Reading a charged-edged strand: substitutions in a three-helix minibinder

The target is a gamma-glutamylcyclotransferase family protein from Photobacterium, shown here as what may be one domain of it. The binder is a small helical protein that lays helix 1 and helix 3 across an exposed strand.

Target: MELVFVYGTLRRGESNHALLQHAKCLGEAVVSSGYVLHDLGPYPGVIVDKHSQAPLHGEVYQVDSETFAALDRLEEYPTGYDRELVVTPYGAAWLYVYLHSVTHAPVISNGDWCRR
Starting binder: MAASPSEQMTEAEREIFEELTRLVAEVRELNRKEDFDRASRRRIRRLRRKLERLAEEYPGAFLEMIRAILKQLRRVARRAER

This is the structural model for those sequences.
């Protein structure tokens, strides 16, 4: 079992949440720095920025290997998004980081896709 | 679900959680590197040995964190061997 921190279309009430329908939600979390959330239109992308103090709001799920593989397919890992660990109150969770240009993608300044 | 392990921890447990947090950050920085020199490869080996020792000492949620860190570190190590 692994932990995944989801910040976009996989969150509760969002278009891809059904991929997590059998996963245990451990709760909400905020990653306090190191990332910038961008609005790519139909979905968001997170870019690494070690100087960012912007929050990143998300939810942590406990996933089995089958669910994790489905998430990797959705995110086109490792070419669409890579994944790296972040610490949450629930433990170390995988975070998908966007690997393409965000030059023309607006920043979601409050760090919360669901309240953009 | 209300409480995470960190919200219910003793002081000793909080200390290991903070250490694992530092190790996550160190492995993440290594994962972001495109090129590896001799010093970086030594860091990878040192971190692997440290995490393997911690995995023998800590059970439960801490062991799950250690295993996740090791999983990312193994990917880094494979890239550093190329």
């Amino acid at each position: 079992m692994e932990l995944v921190f989801v910040y976009g279309t996989l969150r509760r009430g969002e278009s891809n949440h059904a991929l997590l329908q059998h996963a245990k939600c451990l709760g909400e979390a905020v990653v306090s720095s190191g990332y910038v959330l961008h609005d790519l239109g139909p979905y968001p992308g997170v870019i690494v920025d070690k100087h960012s103090q912007a929050p990143l709001h998300g939810e942590v799920y406990q996933v089995d290997s089958e669910t994790f593989a489905a998430l990797d397919r959705l995110e086109e890992y490792p070419t669409g998004y890579d994944r790296e660990l972040v610490v949450t109150p629930y433990g170390a969770a995988w975070l998908y980081v966007y690997l393409h240009s965000v030059t023309h993608a607006p920043v979601i300044s409050n760090g919360d896709w669901c309240r953009r | 679900m209300a409480a995470s392990p960190s919200e219910q921890m003793t002081e000793a447990e909080r200390e290991i959680f903070e250490e694992l947090t530092r190790l996550v950050a160190e492995v993440r920085e290594l994962n972001r590197k495109e090129d590896f020199d001799r010093a970086s490869r030594r860091r990878i080996r040192r971190l692997r040995r440290k995490l393997e020792r911690l995995a023998e000492e800590y059970p439960g949620a801490f062991l799950e964190m250690i295993r996740a860190i090791l999983k990312q570190l193994r990917r880094v190590a494979r890239r550093a061997e190329r």

The site poses a mixed chemical problem. Down its middle run the target's L85 and V87, nonpolar side chains that favor nonpolar partners. Around them stand the target's acids E2, D82 and E84, with the aromatic rings of Y77 and W94 close by. The strand also offers backbone groups that can hydrogen-bond. A binder must therefore cover grease, answer negative charge and satisfy polar backbone, all within a small area.

The starting binder sets F17, T21 and V24 of helix 1 against the target's V87. R28 and R32, further along that helix, face the target's E84. From helix 3, M65 and A68 cover nonpolar surface, K71 pairs with the target's E2, and R75 pairs with its D82.

Everything below is computed: the complexes are modelled structures, and each variant is judged from its model and how favorable the interface looks, not from any measurement. Each variant is compared with the baseline, the best design up to that point.

1. The first variant carries R28->Y, in helix 1. In the baseline, binder R28 lies against the target's E84 and hydrogen-bonds to the backbone of its L85. The substitution is predicted to be severely damaging, and the baseline stays. The model no longer places the binder dependably, so no new contacts can be read for Y28. A likely reason is shape: a broad, rigid ring replaces a slim, flexible chain.

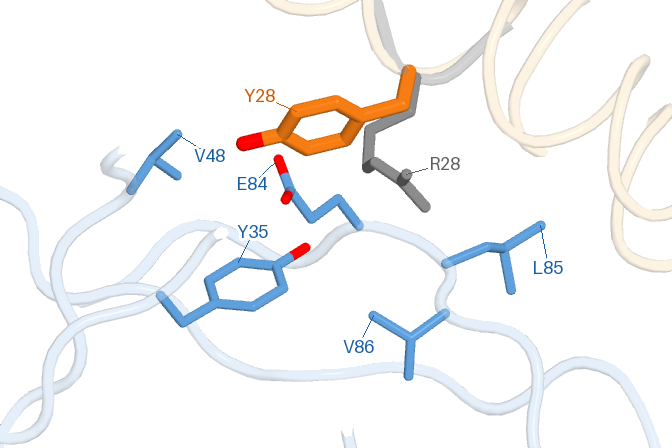
Binder R28->Y, old side chain gray and new one orange, near the target's E84 and L85 in blue, with the variant laid onto the baseline's pose. Throughout, dashed lines are the polar contacts of just the one model drawn; the text follows the consensus of the predictions, so the two can differ.

2. The next variant combines M65->L and R75->L, both in helix 3. Binder M65 covers the target's G91 and A92, while R75 forms a salt bridge with the target's D82 and also touches and hydrogen-bonds to its Y77. Predicted binding is greatly reduced, and the baseline is kept. The placement becomes unreliable, leaving no contacts to compare. Leucine at 75 cannot pair with an acid, which may contribute, but the two substitutions are not separated here.

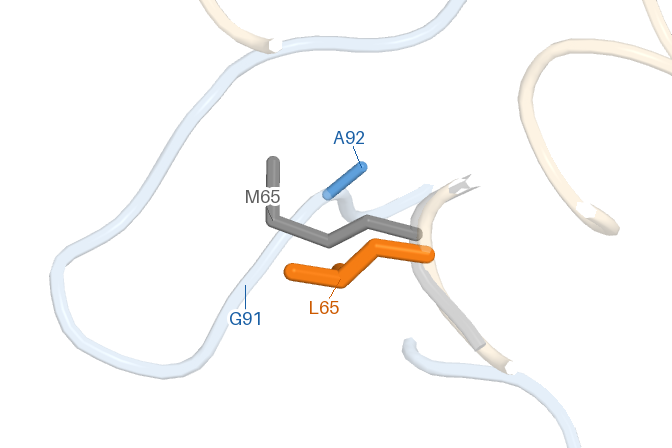
Binder M65->L beside the target's G91 and A92, with the variant laid onto the baseline's pose.

3. Here R75->K stands alone. The arginine it replaces is the one that engages the target's Y77 and D82. The variant underperforms in silico by a wide margin, so the baseline does not move. Again the modelled complex is too uncertain to give contacts for K75. Lysine keeps the positive charge, so loss of charge cannot be the reason, and the available contacts do not explain so large a drop.

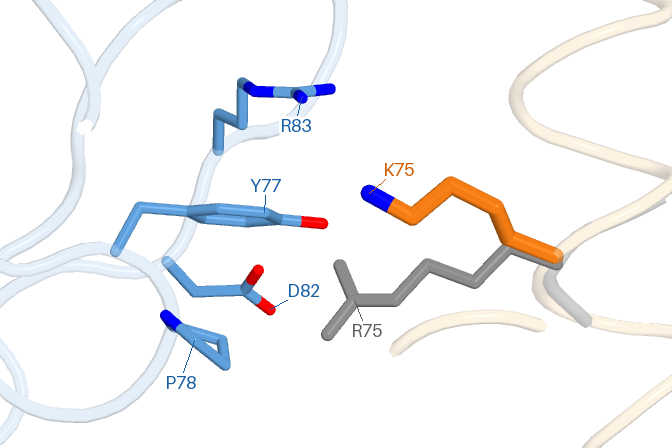
Binder R75->K near the target's Y77, D82 and R83, with the variant laid onto the baseline's pose.

4. M1->N changes the first residue of the binder's flexible leading loop. Binder M1 makes only a marginal contact with the target's L26. Predicted binding is essentially unchanged, and the baseline carries on as before. N1 has no lasting contact with the target. With so little at stake in the original contact, a neutral result is unsurprising.

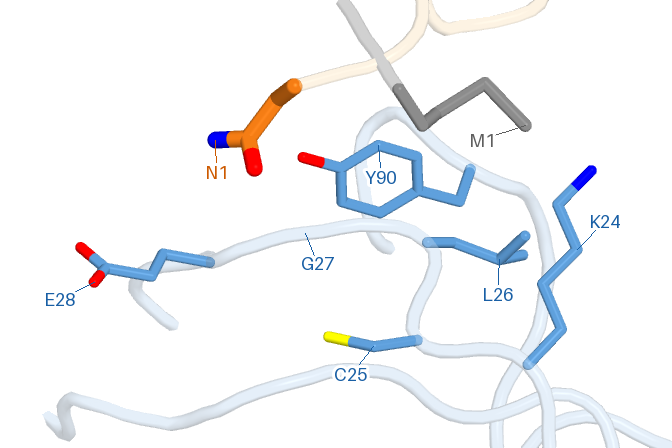
Binder M1->N at the chain start, with the target's K24, L26 and Y90 among the residues nearby.

5. This variant pairs V24->N in helix 1 with R75->L in helix 3. Binder V24 sits on the target's L85 and V87; R75 holds the target's D82 and Y77. Together they are predicted to be severely harmful, and the baseline remains. No trustworthy arrangement emerges from the model. Both residues lose chemistry matched to their surroundings, one nonpolar and one charged, though their shares of the damage cannot be told apart.

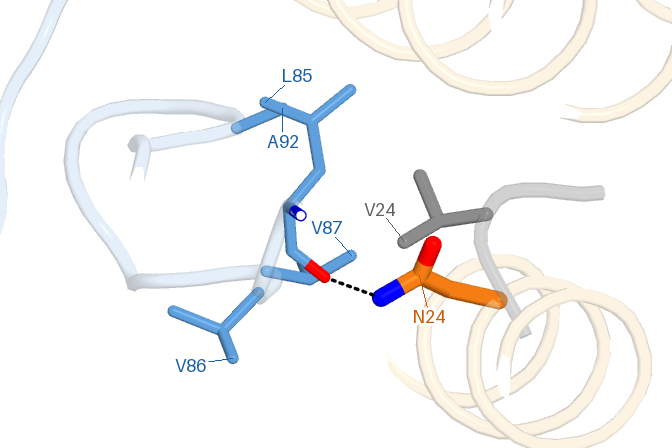
Binder V24->N facing the target's L85 and V87.

6. Now R32->H in helix 1 is joined by R75->K in helix 3. Binder R32 lies on the target's V48 and forms a salt bridge with its E84; R75 makes the contacts already described. The pair outperforms the baseline in silico and becomes the new baseline. H32 touches both V48 and E84 of the target and hydrogen-bonds to E84. K75 keeps the salt bridge with D82 and hydrogen-bonds to the backbone of R83. Binder N31 and Q72 also gain contacts at E84, while M65 loses G91. Since R75->K alone did badly, its value appears to depend on its partner; R32->H was never tried alone.

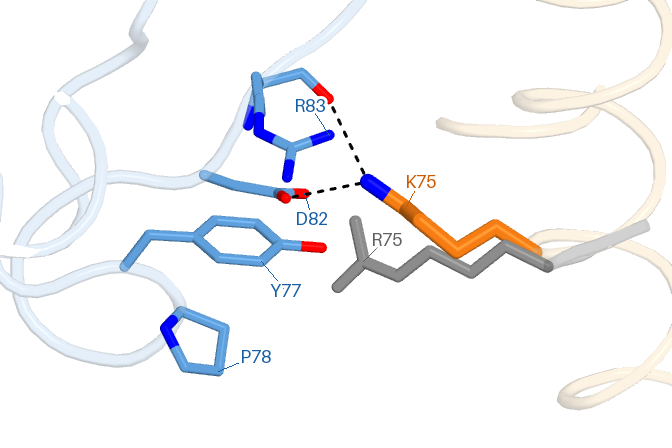
Binder R75->K near the target's Y77, D82 and R83.

7. I69->L and Q72->V both fall in helix 3. Binder I69 only grazes the target's L85. Q72 does more, touching the target's E84, L85 and W94 and hydrogen-bonding to the backbone of L85. The variant is predicted to diminish binding sharply, and the baseline holds. L69 now rests on L85, but V72 makes no stable contact, the binder moves, and K71 loses its salt bridge with the target's E2. Valine cannot make the side-chain hydrogen bond that glutamine made, a plausible contributor.

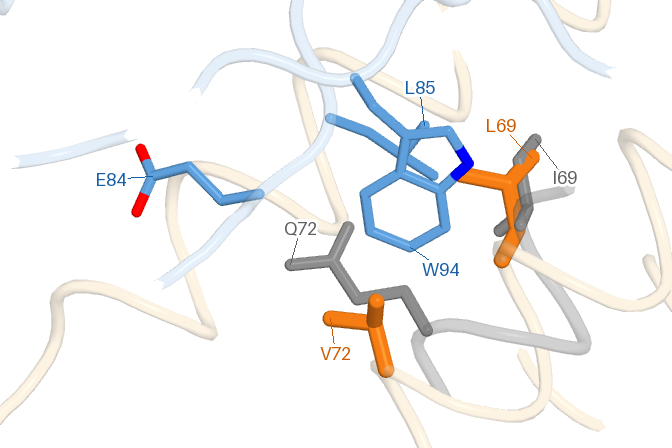
Binder I69->L and Q72->V near the target's E84, L85 and W94.

8. V24->L lengthens a nonpolar side chain in helix 1. Binder V24 covers the target's L85 and V87. The substitution is predicted to be tolerated, with no clear change, so the baseline is not replaced. L24 keeps both contacts and adds the target's V86, while F17 and M65 let go of V87 and R28 lets go of E84. New nonpolar contact probably offsets what is lost around it.

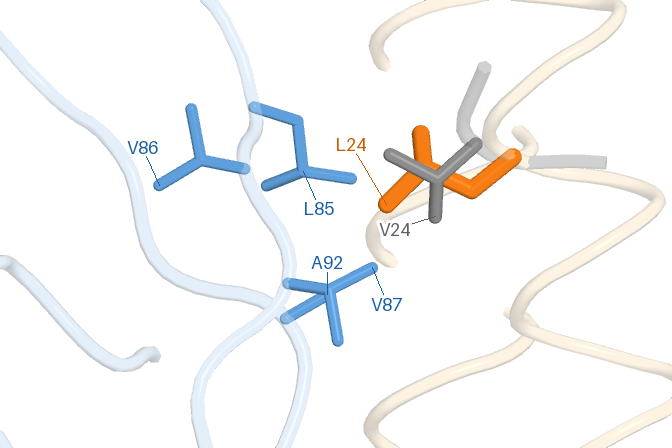
Binder V24->L against the target's L85, V86 and V87.

9. A68->E puts an acid into helix 3. Binder A68 is a small residue resting on the target's L85. Predicted binding is reduced by a large amount, and the baseline stands. E68 reaches the target's E84, L85 and W94, but the binder as a whole adopts another placement. Repulsion between E68 and the nearby E84, both negative, is a reasonable inference.

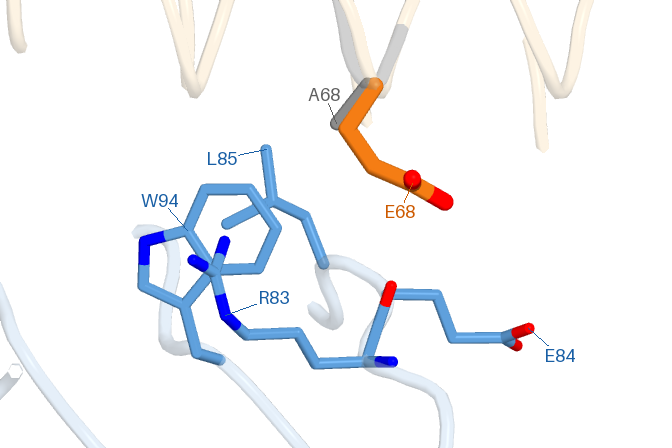
Binder A68->E near the target's E84, L85 and W94, with the old binder laid onto the new pose.

10. F17->P in helix 1 is combined with Q72->L in helix 3. Binder F17 covers the target's V87, and Q72 touches E84, L85 and W94 while hydrogen-bonding to the backbone of L85. The variant is predicted to be highly damaging; the baseline is retained. Neither new residue keeps a stable contact, the binder shifts, and T21 and M65 also lose V87. Proline fits poorly within a helix, which may matter, but the effects of the two substitutions remain entangled.

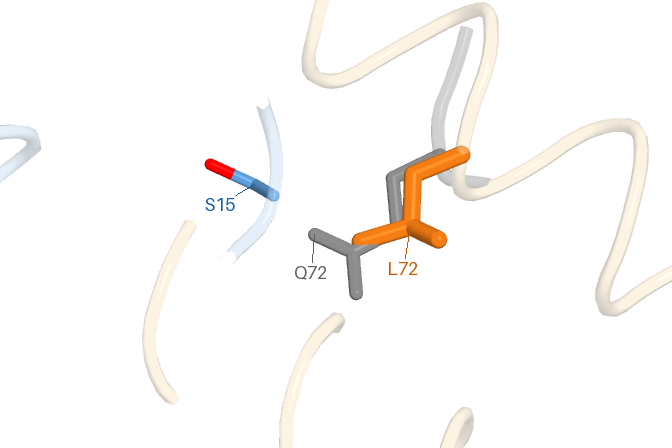
Binder Q72->L with the target's S15, the old binder laid onto the new pose.

11. H32->N in helix 1 comes with A68->V in helix 3. Binder H32 touches the target's V48 and E84 and hydrogen-bonds to E84; A68 rests on the target's L85. This variant falls far behind the baseline in predicted binding, so the baseline persists. The modelled placement is too doubtful to show what N32 or V68 touches. Asparagine is smaller than histidine and valine bulkier than alanine, so either fit could have suffered.

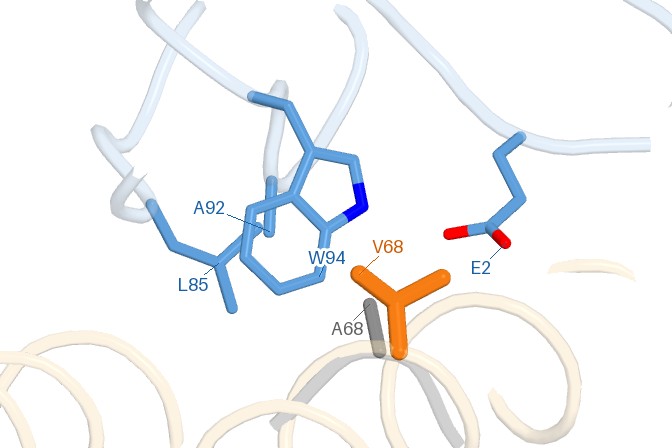
Binder A68->V near the target's L85, A92 and W94, with the variant laid onto the baseline's pose.

12. Q72->E and K75->W alter two neighboring positions of helix 3. Binder Q72 has the contacts with the target's E84, L85 and W94 described above, and K75 pairs with D82 while hydrogen-bonding to the backbone of R83. Together they are predicted to be very harmful, and the baseline is unchanged. The model gives no dependable pose. A likely factor is charge: the pair adds a negative group near the target's acids and removes a positive one.

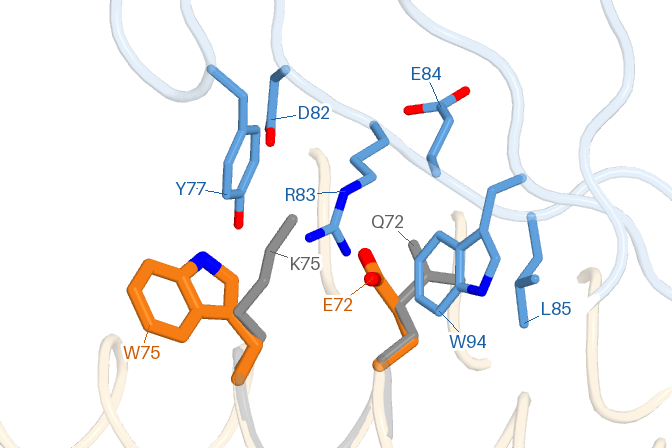
Binder Q72->E and K75->W near the target's D82, E84 and W94, with the variant laid onto the baseline's pose.

13. R28->Q returns to the helix 1 position of the first variant. In the current baseline, binder R28 lies against the target's E84. The substitution is predicted to be advantageous, and the variant becomes the new baseline. Q28 still touches E84 and also hydrogen-bonds to the backbone of the target's L85. Glutamine is slim, flexible and polar, so it plausibly serves both neighbors without needing a charge.

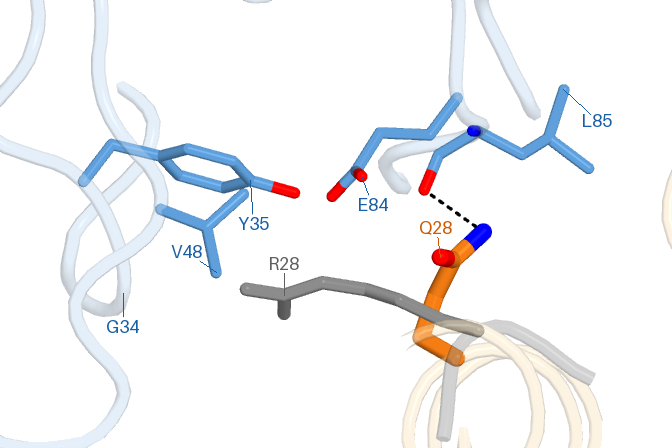
Binder R28->Q near the target's Y35, V48, E84 and L85.

14. T21->V in helix 1 is paired with E52->K in helix 2. Binder T21 rests on the target's V87, whereas E52 has no stable target contact. Predicted binding is reduced, and the baseline stays in place. V21 still touches V87 and K52 still touches nothing, yet F17 and M65 lose their contacts with V87. Those losses fit the result, but why they occur is unclear, and neither substitution can be singled out.

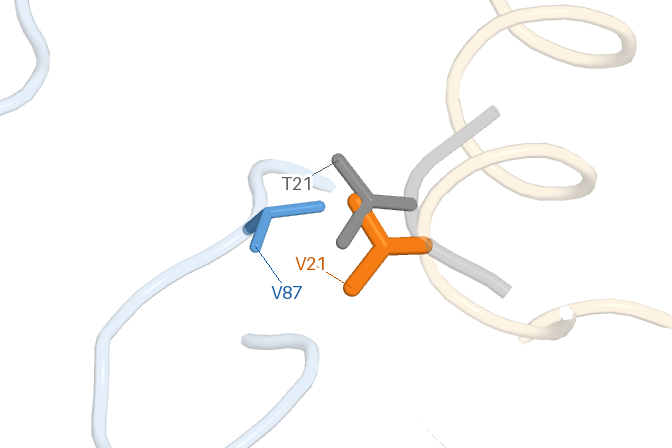
Binder T21->V beside the target's V87.

15. A25->F places a large ring in helix 1. Binder A25 has no stable contact with the target. The substitution is predicted to be harmful, and the baseline remains. F25 does reach the target's V87, but F17 and M65 lose that same residue and Q28 loses its contact with E84. V24 gains V86, and Q28 gains a hydrogen bond to Y35. The added bulk probably displaces contacts that were already working.

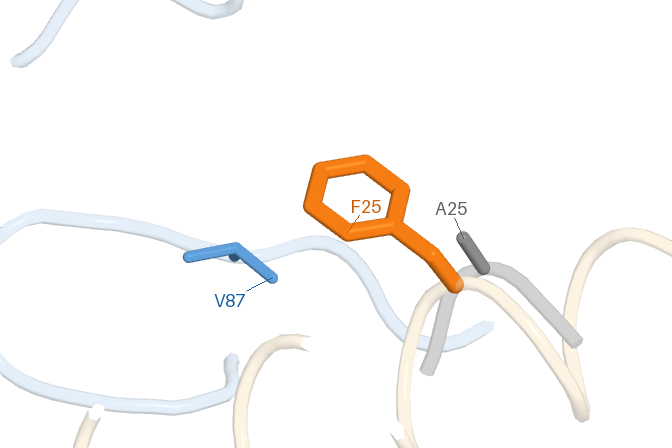
Binder A25->F beside the target's V87.

16. V24->I in helix 1 is joined by A68->R in helix 3. Binder V24 covers the target's L85 and V87, and A68 rests on L85. The variant underperforms in silico, so the baseline is kept. I24 preserves both contacts. R68 forms a salt bridge with the target's E2, hydrogen-bonds to the backbone of its M1, and touches L3 and L85. Meanwhile M65 loses V87 and I69 loses L85. The long arginine may crowd its neighbors, though the paired design leaves this unproven.

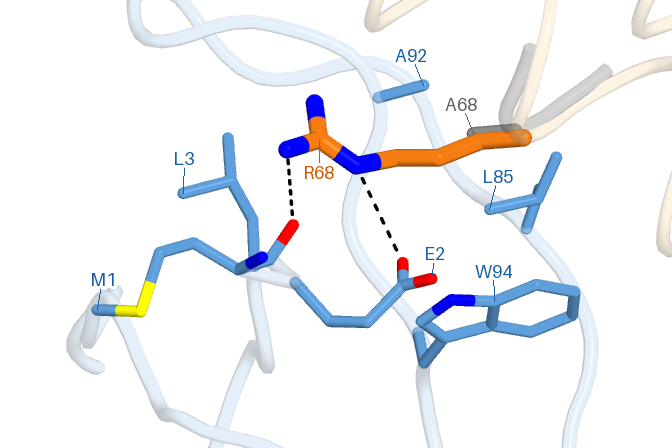
Binder A68->R near the target's M1, E2, L3 and L85.

17. R38->K swaps one positive residue for another in helix 2. Binder R38 has no stable contact with the target. The substitution is predicted to be harmless, neither gaining nor losing ground, and the baseline continues. K38 also stays clear of the target. Charge is conserved away from the interface, which fits the absence of an effect.

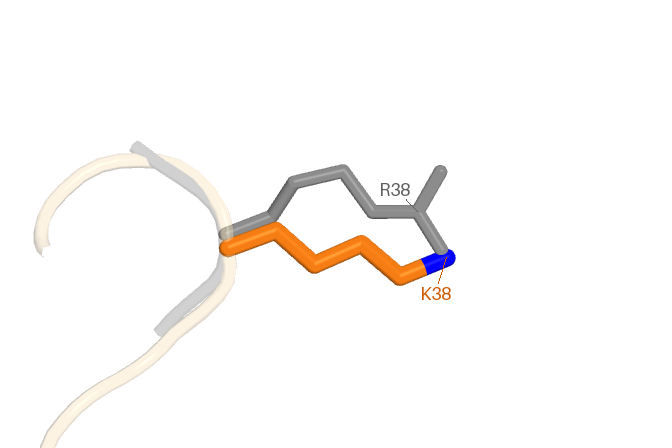
Binder R38->K in helix 2, with no target residue close enough to be drawn.

18. A2->E and S4->P both lie in the binder's leading loop. Binder A2 has no stable target contact, and S4 only brushes the target's P89 and Y90. Predicted binding is unchanged, and the baseline is not replaced. E2 of the binder makes no stable contact, and P4 merely skims Y90. Slight contacts before and after leave little for either substitution to alter.

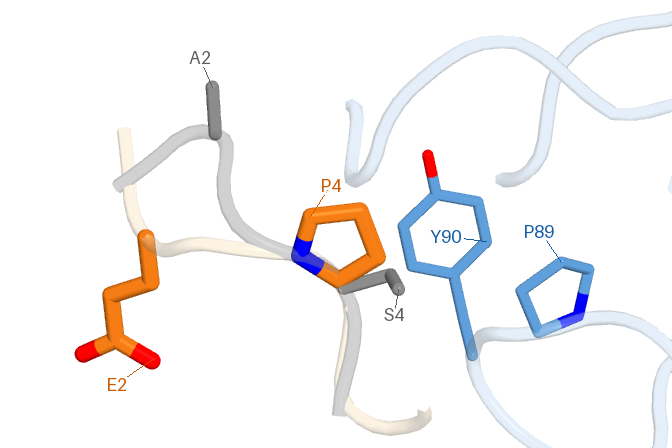
Binder A2->E and S4->P near the target's P89 and Y90.

The best design is therefore the starting binder with R28->Q, R32->H and R75->K. It outperforms the start by a wide margin in silico, and its modelled interface is confident.

Final binder: MAASPSEQMTEAEREIFEELTRLVAEVQELNHKEDFDRASRRRIRRLRRKLERLAEEYPGAFLEMIRAILKQLRKVARRAER

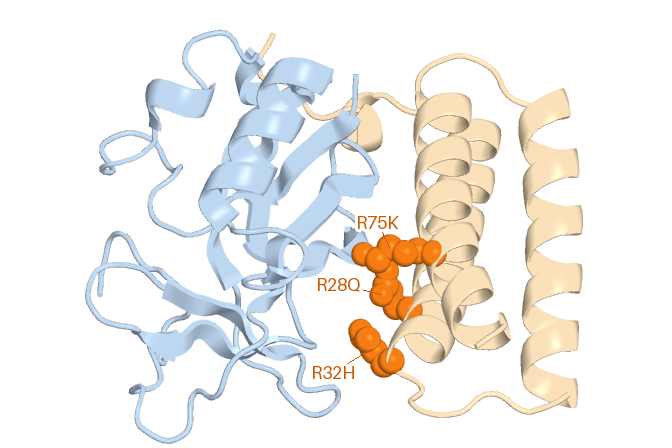
The whole final complex, target pale blue and binder pale orange, with the side chains that differ from the start as orange spheres.

What does this target want from a binder? The predictions favor a nonpolar center on helix 1. Binder V24 sits over the target's L85 and V87, where leucine is tolerated; asparagine appeared only in a failing pair. F17 and T21 help cover V87, and variants in which F17 and M65 lose that contact often, but not always, do worse.

Around the target's E84, they favor compact or flexible polar side chains. Glutamine suits position 28, where tyrosine does not. Histidine works at position 32 alongside K75, while asparagine there was tested only with a second substitution.

On helix 3, the predictions favor keeping Q72, which contacts E84 and W94 and hydrogen-bonds to the backbone of L85. Valine, leucine and glutamate all accompanied large losses, though always with another change. Position 68 appears to want a small residue: glutamate alone is severely damaging, and valine and arginine appeared in losing pairs. A positive residue at 75 answers D82, but lysine succeeds only in the company of H32. K71, near the target's E2 and W94, was never varied, so its importance is untested.

The patterns to avoid are an acid at position 68 facing E84, a bulky ring at position 25 or 28, and the assumption that one more contact means stronger predicted binding. Positions 1 and 38 look free to vary, as do 2 and 4 when changed together, because they barely meet the target.